# Fitting a nanobody to ComEA

The site considered here, on competence protein ComEA from Psychrobacter, poses a mixed chemical problem. A helical surface bearing nonpolar side chains lies beside lysines and a loop with exposed backbone. A binder must cover the oily surface while compensating polar groups for the water they lose.

Target sequence: MLSHPVLAAPCFDNAQSAYNYLLTQEAAQSQVRTQTSININRATEAQLVALDGVGSSKAQAIILYREMFGGFKSVDELTKVKGIGAKTVEKNRRRLSVQD

Starting nanobody sequence: QVQLQESGGGLVQAGGSLRLSCAASGRYFGLFDLGWYRQAPGKEREFVATISDDGRTYYADSVKGRFTISRDNAKNTVYLQMNSLKPEDTAVYYCAAGLELQDERPLDNPADAHYWGQGTQVTVSS

Folding the sequences together gives this model.
């Protein structure tokens, strides 16, 4: 009958510990997602040059494009920037976003 | 935000020379294509010359061989050297700046310019 843990008495401590663990894991996941995701509508030049095939000149062109044209509506729109082709976008796609 | 200001216009006799300058304010001057356009009284604004961010130059047939466009990225300035001037060159000359996009030609459409100067008058007397 009592072959499994009953949550009444120890569950406050276990629930509190589990809750604290989940909060810690959620904060760590959020931090990792932020570190690996580059929002091309808000990224700094330093963040953009971390992309494969994107140097300082292309990073500045991305920033200038978004300022002049009101931002990117999709990651694929990067191909409108001179010197950035579909190959460059595909190399970086997992790290790119247009929204946080 | 880029602001453009032309200078160097004036009155000159046919066969003479003038050098126009266009000073730009703002960031990333070296990424812009820069150009000169002109508008004579009663006519539409027409292309004169453009220089791309990498220094390639393009000219309207009517000025080729007489006009030279150049840029100095350290001074944020584009120039138009006009030689062998003709009365037909009389116009208001406008400096323009645009960002060259992938798959667009850098030369041929004033609609591709994002920023315009106020213009400087060039008058060539016979």
């Amino acid at each position: 009958m009592l072959s499994h843990p009953v949550l009444a008495a120890p569950c406050f401590d276990n629930a509190q510990s589990a809750y604290n663990y989940l909060l810690t894991q959620e904060a760590a996941q959020s931090q990792v997602r932020t570190q690996t995701s580059i929002n091309i509508n808000r990224a700094t030049e330093a963040q953009l040059v971390a992309l494969d095939g994107v140097g300082s000149s292309k990073a500045q062109a991305i920033i200038l494009y978004r300022e002049m044209f009101g931002g990117f509506k999709s990651v694929d729109e990067l191909t409108k920037v001179k010197g950035i082709g579909a190959k460059t976008v595909e190399k970086n796609r997992r790290r790119l976003s247009v929204q946080d | 935000q880029v602001q453009l200001q032309e200078s160097g216009g004036g009155l000159v006799q046919a066969g003479g020379s003038l050098r126009l300058s266009c000073a730009a304010s703002g960031r990333y001057f070296g990424l812009f294509d820069l150009g000169w356009y002109r508008q004579a009284p009663g006519k539409e604004r027409e292309f004169v010359a453009t220089i791309s961010d990498d220094g390639r130059t393009y000219y309207a047939d009517s000025v080729k061989g007489r006009f030279t466009i150049s840029r100095d990225n350290a001074k944020n300035t584009v120039y138009l050297q006009m030689n062998s001037l003709k009365p037909e060159d009389t116009a208001v000359y406008y400096c323009a700046a645009g960002l060259e996009l992938q798959d667009e030609r850098p030369l041929d459409n004033p609609a591709d310019a994002h920023y315009w100067g106020q213009g400087t008058q060039v008058t060539v007397s016979s």

Residues are numbered sequentially along each chain, not by an antibody scheme. Every swap is made in the binder and compared with the best design so far. All structures and effects described are computed predictions, untested by experiment.

## 1. p.Tyr28Leu

Binder Tyr28, in CDR1, rests against target Gln60 and Leu64. Is p.Tyr28Leu predicted to be affinity-enhancing, affinity-reducing or neutral?

Prediction: Strongly affinity-reducing. The variant has no reliable bound arrangement. Leucine probably lacks the reach and broad face of the aromatic ring, so Tyr28 stays.

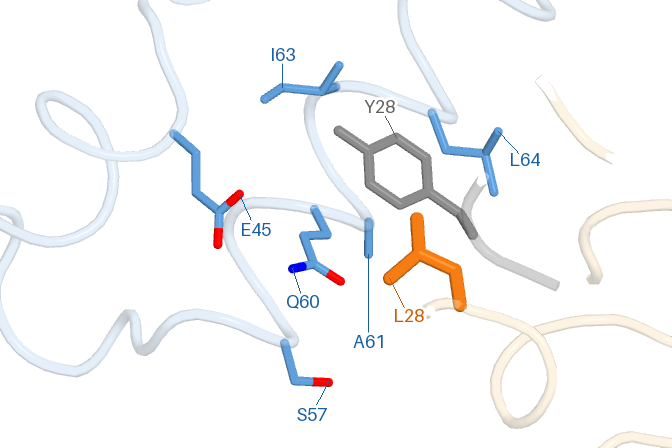
The p.Tyr28Leu swap near target Gln60 and Leu64, with the old side chain gray, the new one orange and target residues blue. The close-ups each come from a single predicted structure, whose polar contacts are dashed; a bond that most other predictions lack is treated as absent in the text.

## 2. p.Tyr115Trp

Binder Tyr115, in CDR3, only grazes target Met68. Would p.Tyr115Trp be expected to bind any differently from the best design so far?

Prediction: Yes, more weakly. The binder's placement becomes uncertain. Even this peripheral position may lack room for a larger ring, and tyrosine is retained.

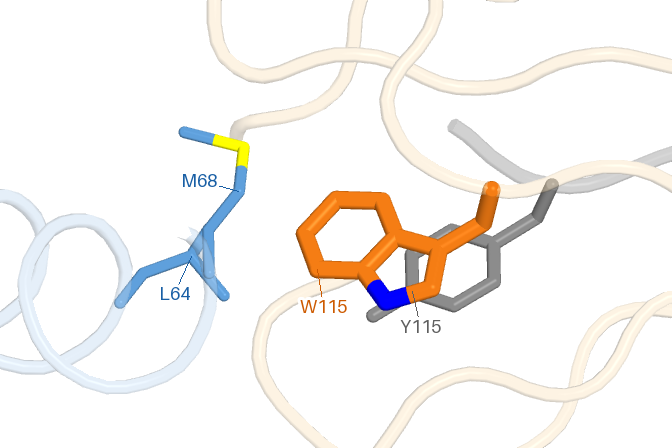
The p.Tyr115Trp swap beside target Leu64 and Met68.

## 3. p.Gln102Glu

In CDR3, binder Gln102 lies against target Lys80 and Lys82. It forms a backbone-to-backbone hydrogen bond with Lys80 and also bonds to the backbone of target Gly83. In brief, what is the predicted binding consequence of p.Gln102Glu?

Prediction: Steep decline. No convincing complex emerges. Glutamate has a similar shape, but its charged side chain cannot donate a hydrogen bond, which likely suits the target backbone poorly. Gln102 stays.

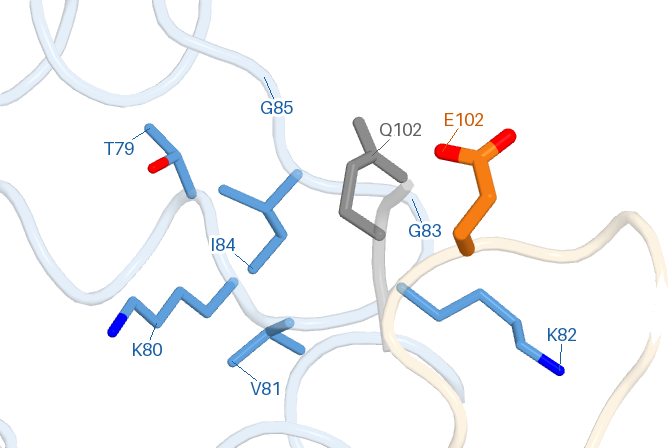
The p.Gln102Glu swap along the target stretch from Thr79 to Gly85.

## 4. p.Glu100Lys

Binder Glu100, in CDR3, leans on target Lys82 and forms a salt bridge with it. Does p.Glu100Lys do anything to modelled binding at all?

Prediction: Not really, it is neutral. The salt bridge gives way to a positive charge near Lys82, suggesting that the original pairing contributes little overall. With no gain, the swap is not kept.

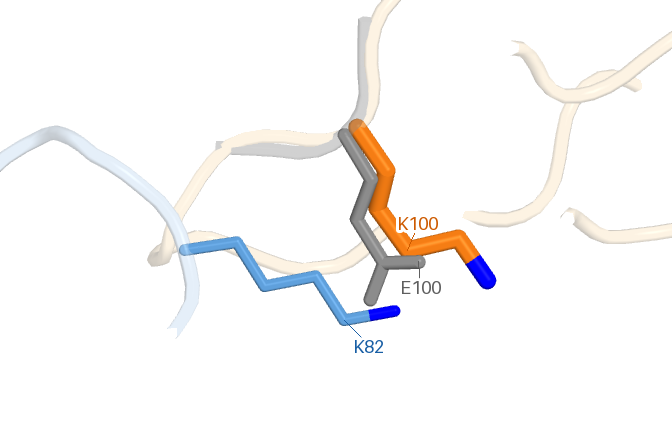
The p.Glu100Lys swap next to target Lys82.

## 5. p.Leu31Trp

Binder Leu31, in CDR1, nestles among target Gln60, Ala61 and Leu64. Should p.Leu31Trp be classed as enhancing, reducing or neutral for predicted affinity?

Prediction: Reducing, by a wide margin. The binder can no longer be placed with confidence. Tryptophan is probably too bulky this close to the helix, so Leu31 remains.

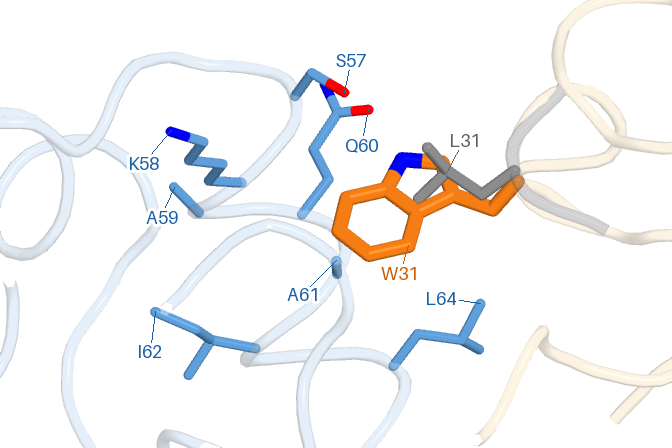
The p.Leu31Trp variant laid onto the earlier design's pose, near target Gln60, Ala61 and Leu64.

## 6. p.Arg56Met

Binder Arg56, in CDR2, holds a positive charge near the likewise positive target Lys82. Would p.Arg56Met leave computed binding any different?

Prediction: No, essentially no different. Methionine makes no lasting contact with the target. The repulsion it removes may already be softened by water, and Arg56 stays.

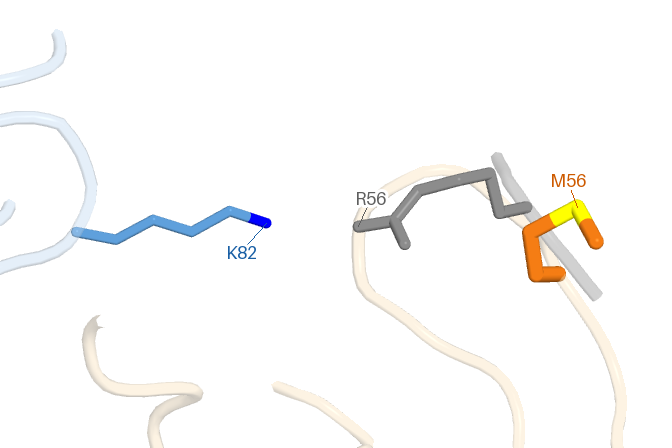
The p.Arg56Met swap with target Lys82.

## 7. p.His114Leu

Binder His114, in CDR3, sits against target Met68 and Phe69. What short phrase describes the expected effect of p.His114Leu on binding?

Prediction: Large decline. The model finds no dependable binding geometry. Although these target neighbors are nonpolar, a flat ring may fit them better than branched leucine does. His114 is retained.

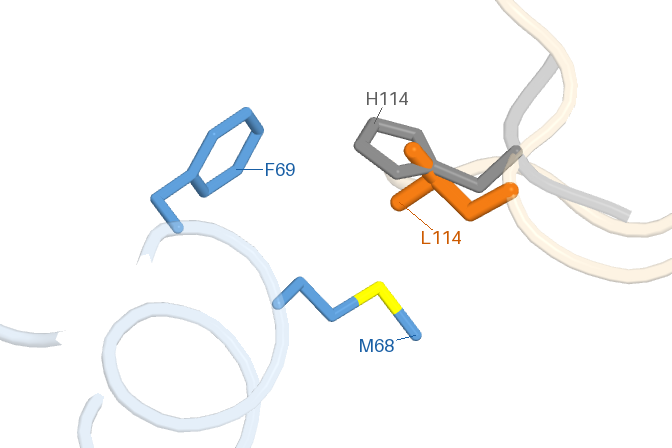
The p.His114Leu swap beside target Met68 and Phe69.

## 8. p.Glu100Arg

Binder Glu100 still touches target Lys82 and pairs with its charge. Does p.Glu100Arg do anything to predicted binding?

Prediction: Yes, it strengthens it, and this variant becomes the best design so far. Arginine gives up the salt bridge and puts a like charge near Lys82, so the contacts do not explain the gain. Since lysine makes no difference here, positive charge alone seems insufficient.

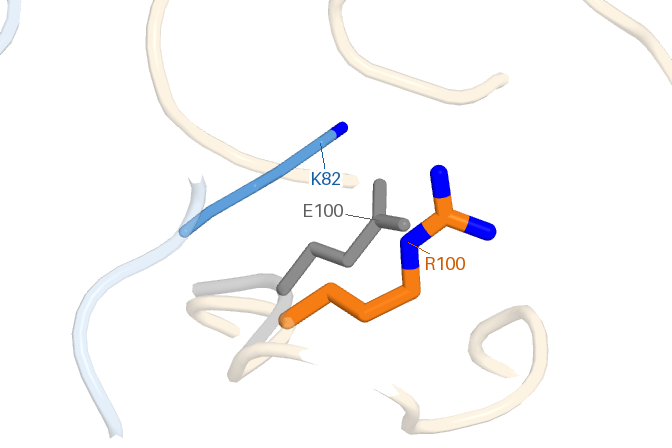
The p.Glu100Arg swap next to target Lys82.

## 9. p.Leu99Phe

Binder Leu99, in CDR3, meets target Leu64, Tyr65 and Met68. Is p.Leu99Phe modelled as affinity-enhancing, affinity-reducing or neutral?

Prediction: Affinity-enhancing, and it is carried forward with Arg100. Phenylalanine keeps those contacts and also reaches target Ala61 and Phe69, although binder His114 loses touch with Phe69. The ring probably helps by covering more of the nonpolar helix face.

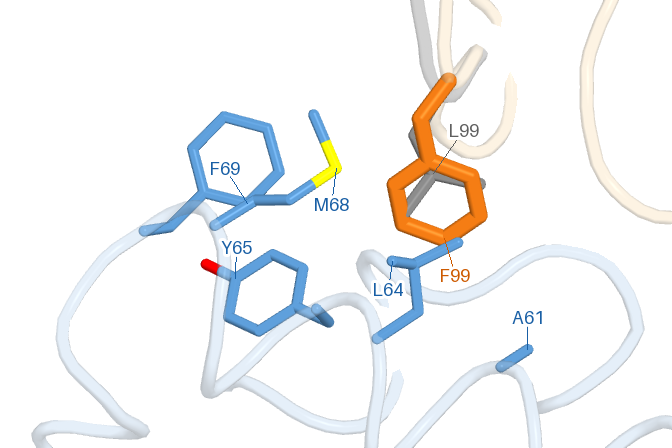
The p.Leu99Phe swap among target Ala61, Leu64, Tyr65, Met68 and Phe69.

## 10. p.Phe32Val

In the best design so far, binder Phe32 of CDR1 presses on target Leu64. Would p.Phe32Val be expected to bind any differently?

Prediction: Yes, far more weakly. No well-defined complex results. Valine is likely too short to fill the ring's space, so Phe32 stays.

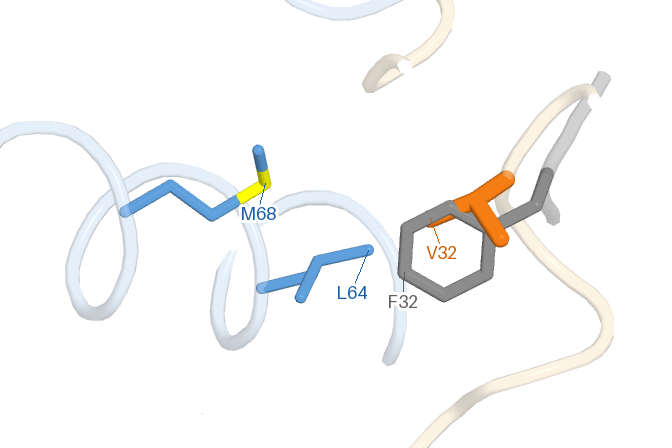
The p.Phe32Val swap near target Leu64 and Met68.

## 11. p.Gln102Glu

With Arg100 and Phe99 in place, binder Gln102 hydrogen-bonds to the target backbone at Thr79, Lys80, Gly83 and Ile84, and lies against Lys80 and Lys82. In a word or two, what is the computed binding consequence of p.Gln102Glu in this setting?

Prediction: Sharp decline. Glutamate still touches Lys80, but the hydrogen bonds vanish and binder Arg100 no longer lies near target Lys82. This supports the inference that the amide matters, and Gln102 is kept.

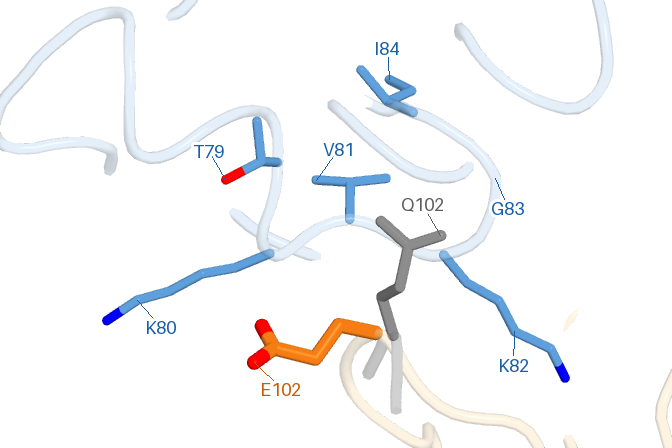
The p.Gln102Glu swap alongside target residues Thr79 to Ile84.

## 12. p.Gln102Trp

Binder Gln102 retains that network of bonds to the target backbone. Does p.Gln102Trp change modelled binding at all?

Prediction: Yes, it weakens it greatly. Tryptophan keeps only the contact with target Lys80, and binder Arg100 again parts from target Lys82. Bulk apparently cannot replace well-placed hydrogen bonds, so glutamine remains.

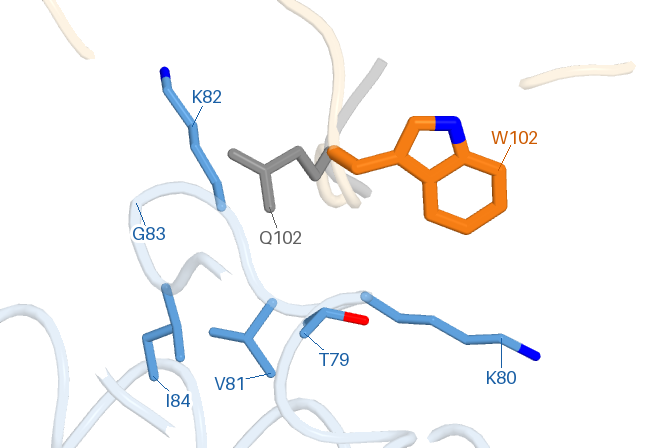
The p.Gln102Trp swap near target Lys80, Lys82 and Gly83.

## 13. p.Phe32Leu

The ring of binder Phe32 rests on target Leu64. Does p.Phe32Leu count as enhancing, reducing or neutral for predicted affinity?

Prediction: Strongly reducing. Leucine only brushes Leu64. Together with the valine result, this suggests that the position needs the ring's size or shape as well as nonpolar character. Phe32 is retained.

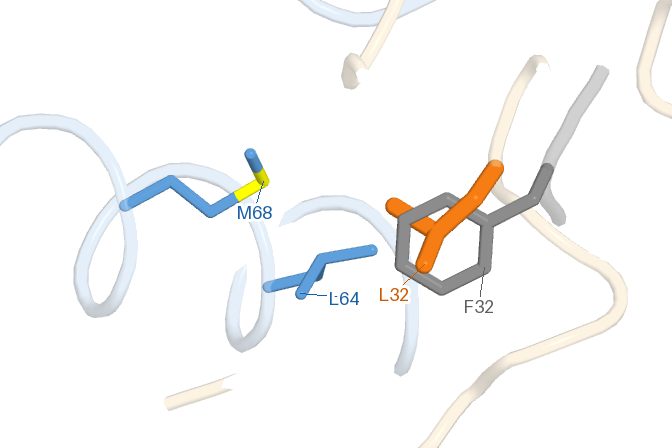
The p.Phe32Leu swap beside target Leu64 and Met68.

## 14. p.Arg100Asp

Binder Arg100 carries its positive charge close to target Lys82. Would p.Arg100Asp be predicted to bind differently from the best design so far?

Prediction: Yes, much more weakly. Despite a charge complementary to Lys82, the variant has no trustworthy placement. Aspartate is shorter than glutamate, lysine and arginine, so length or an effect on loop shape may matter more than charge. Arg100 stays.

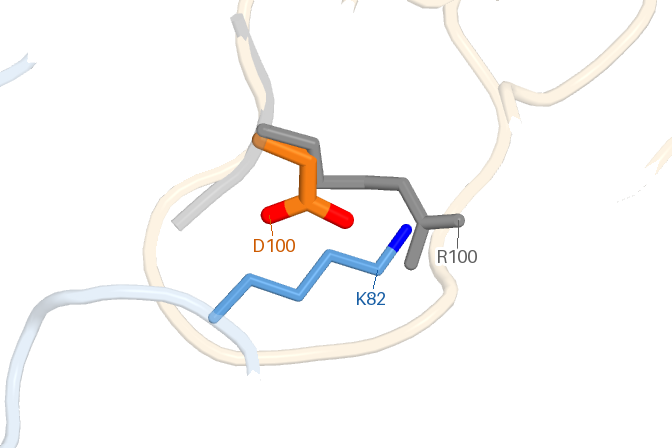
The p.Arg100Asp swap with target Lys82.

## 15. p.Arg105Gly

Binder Arg105, in CDR3, has no persistent contact with the target. Which verdict describes the expected binding consequence of p.Arg105Gly?

Prediction: Improvement, and the swap is carried forward. Glycine makes no lasting contact either, but binder Asp33 gains a salt bridge to target Lys82, while binder Arg100 is no longer close to that lysine. Binder Gln102 loses its bonds to target Thr79 and Ile84. The benefit is probably indirect, with glycine letting CDR3 settle differently.

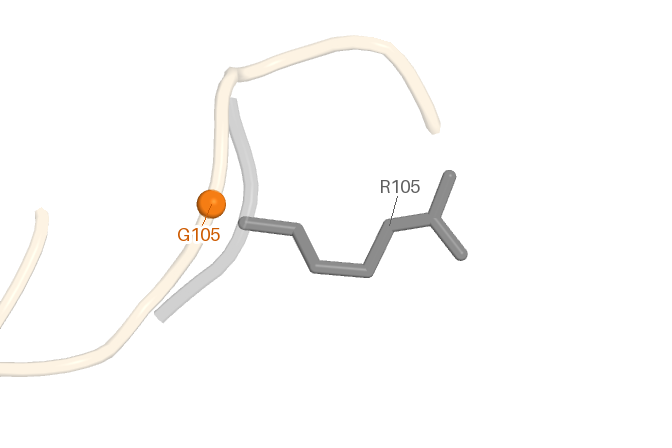
The p.Arg105Gly swap, with no target residue near enough to be drawn.

## 16. p.Asp33Met

Binder Asp33, in CDR1, now forms a salt bridge with target Lys82. Does p.Asp33Met do anything to computed binding?

Prediction: Yes, it weakens it. Uncharged methionine finds no stable partner on the target, which suggests that this salt bridge is useful. Asp33 is kept.

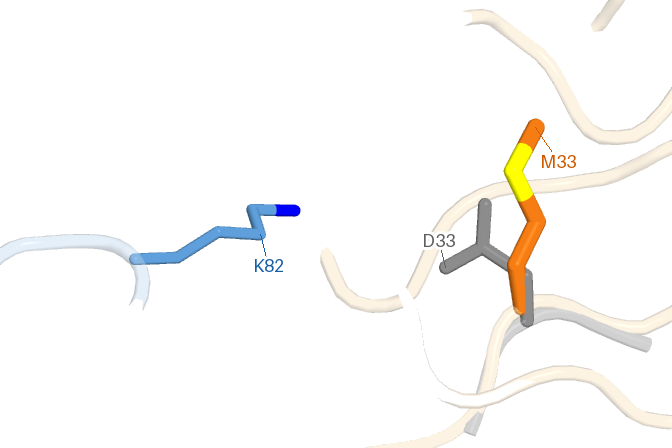
The p.Asp33Met swap near target Lys82.

## The best design and what the target favors

The best design overall carries p.Leu99Phe/p.Glu100Arg/p.Arg105Gly. It is predicted to bind far better than the starting nanobody, and its interface is modelled with confidence.

Final sequence: QVQLQESGGGLVQAGGSLRLSCAASGRYFGLFDLGWYRQAPGKEREFVATISDDGRTYYADSVKGRFTISRDNAKNTVYLQMNSLKPEDTAVYYCAAGFRLQDEGPLDNPADAHYWGQGTQVTVSS

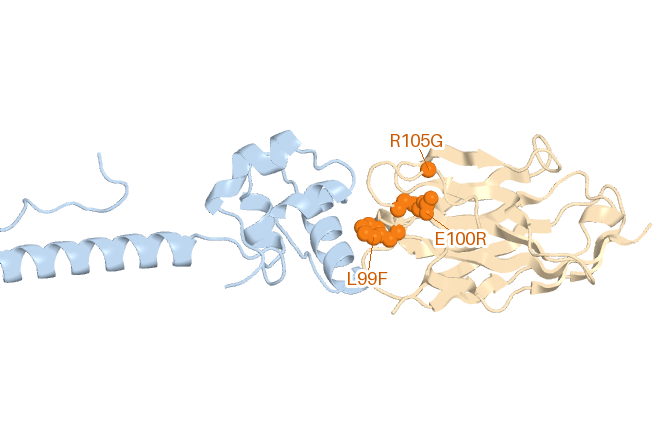
The whole final complex, with the target pale blue, the binder pale orange and the changed residues Phe99, Arg100 and Gly105 as orange spheres.

The predictions favor close, largely aromatic coverage of the target helix from Gln60 to Phe69. Binder Tyr28, Phe32, Phe99 and His114 supply rings, and leucine fares worse at each of these positions. Size has limits, however: binder Leu31 and Tyr115 are both preferred to tryptophan. Binder Leu101 also touches this helix, but no variant tests it.

At the target loop, the predictions favor a neutral amide at binder position 102 for hydrogen bonding to the backbone, and an acidic side chain at position 33 to pair with target Lys82. Binder Asp53 also pairs with that lysine, though it is never varied. Arginine at binder position 100 and glycine at 105 are preferred without steady target contacts in the final complex, possibly because they shape CDR3.

The swaps to avoid are those that trade the binder's interface rings for smaller aliphatic side chains, crowd position 31 or 115, replace the Gln102 amide, remove the Asp33 charge or put aspartate at position 100.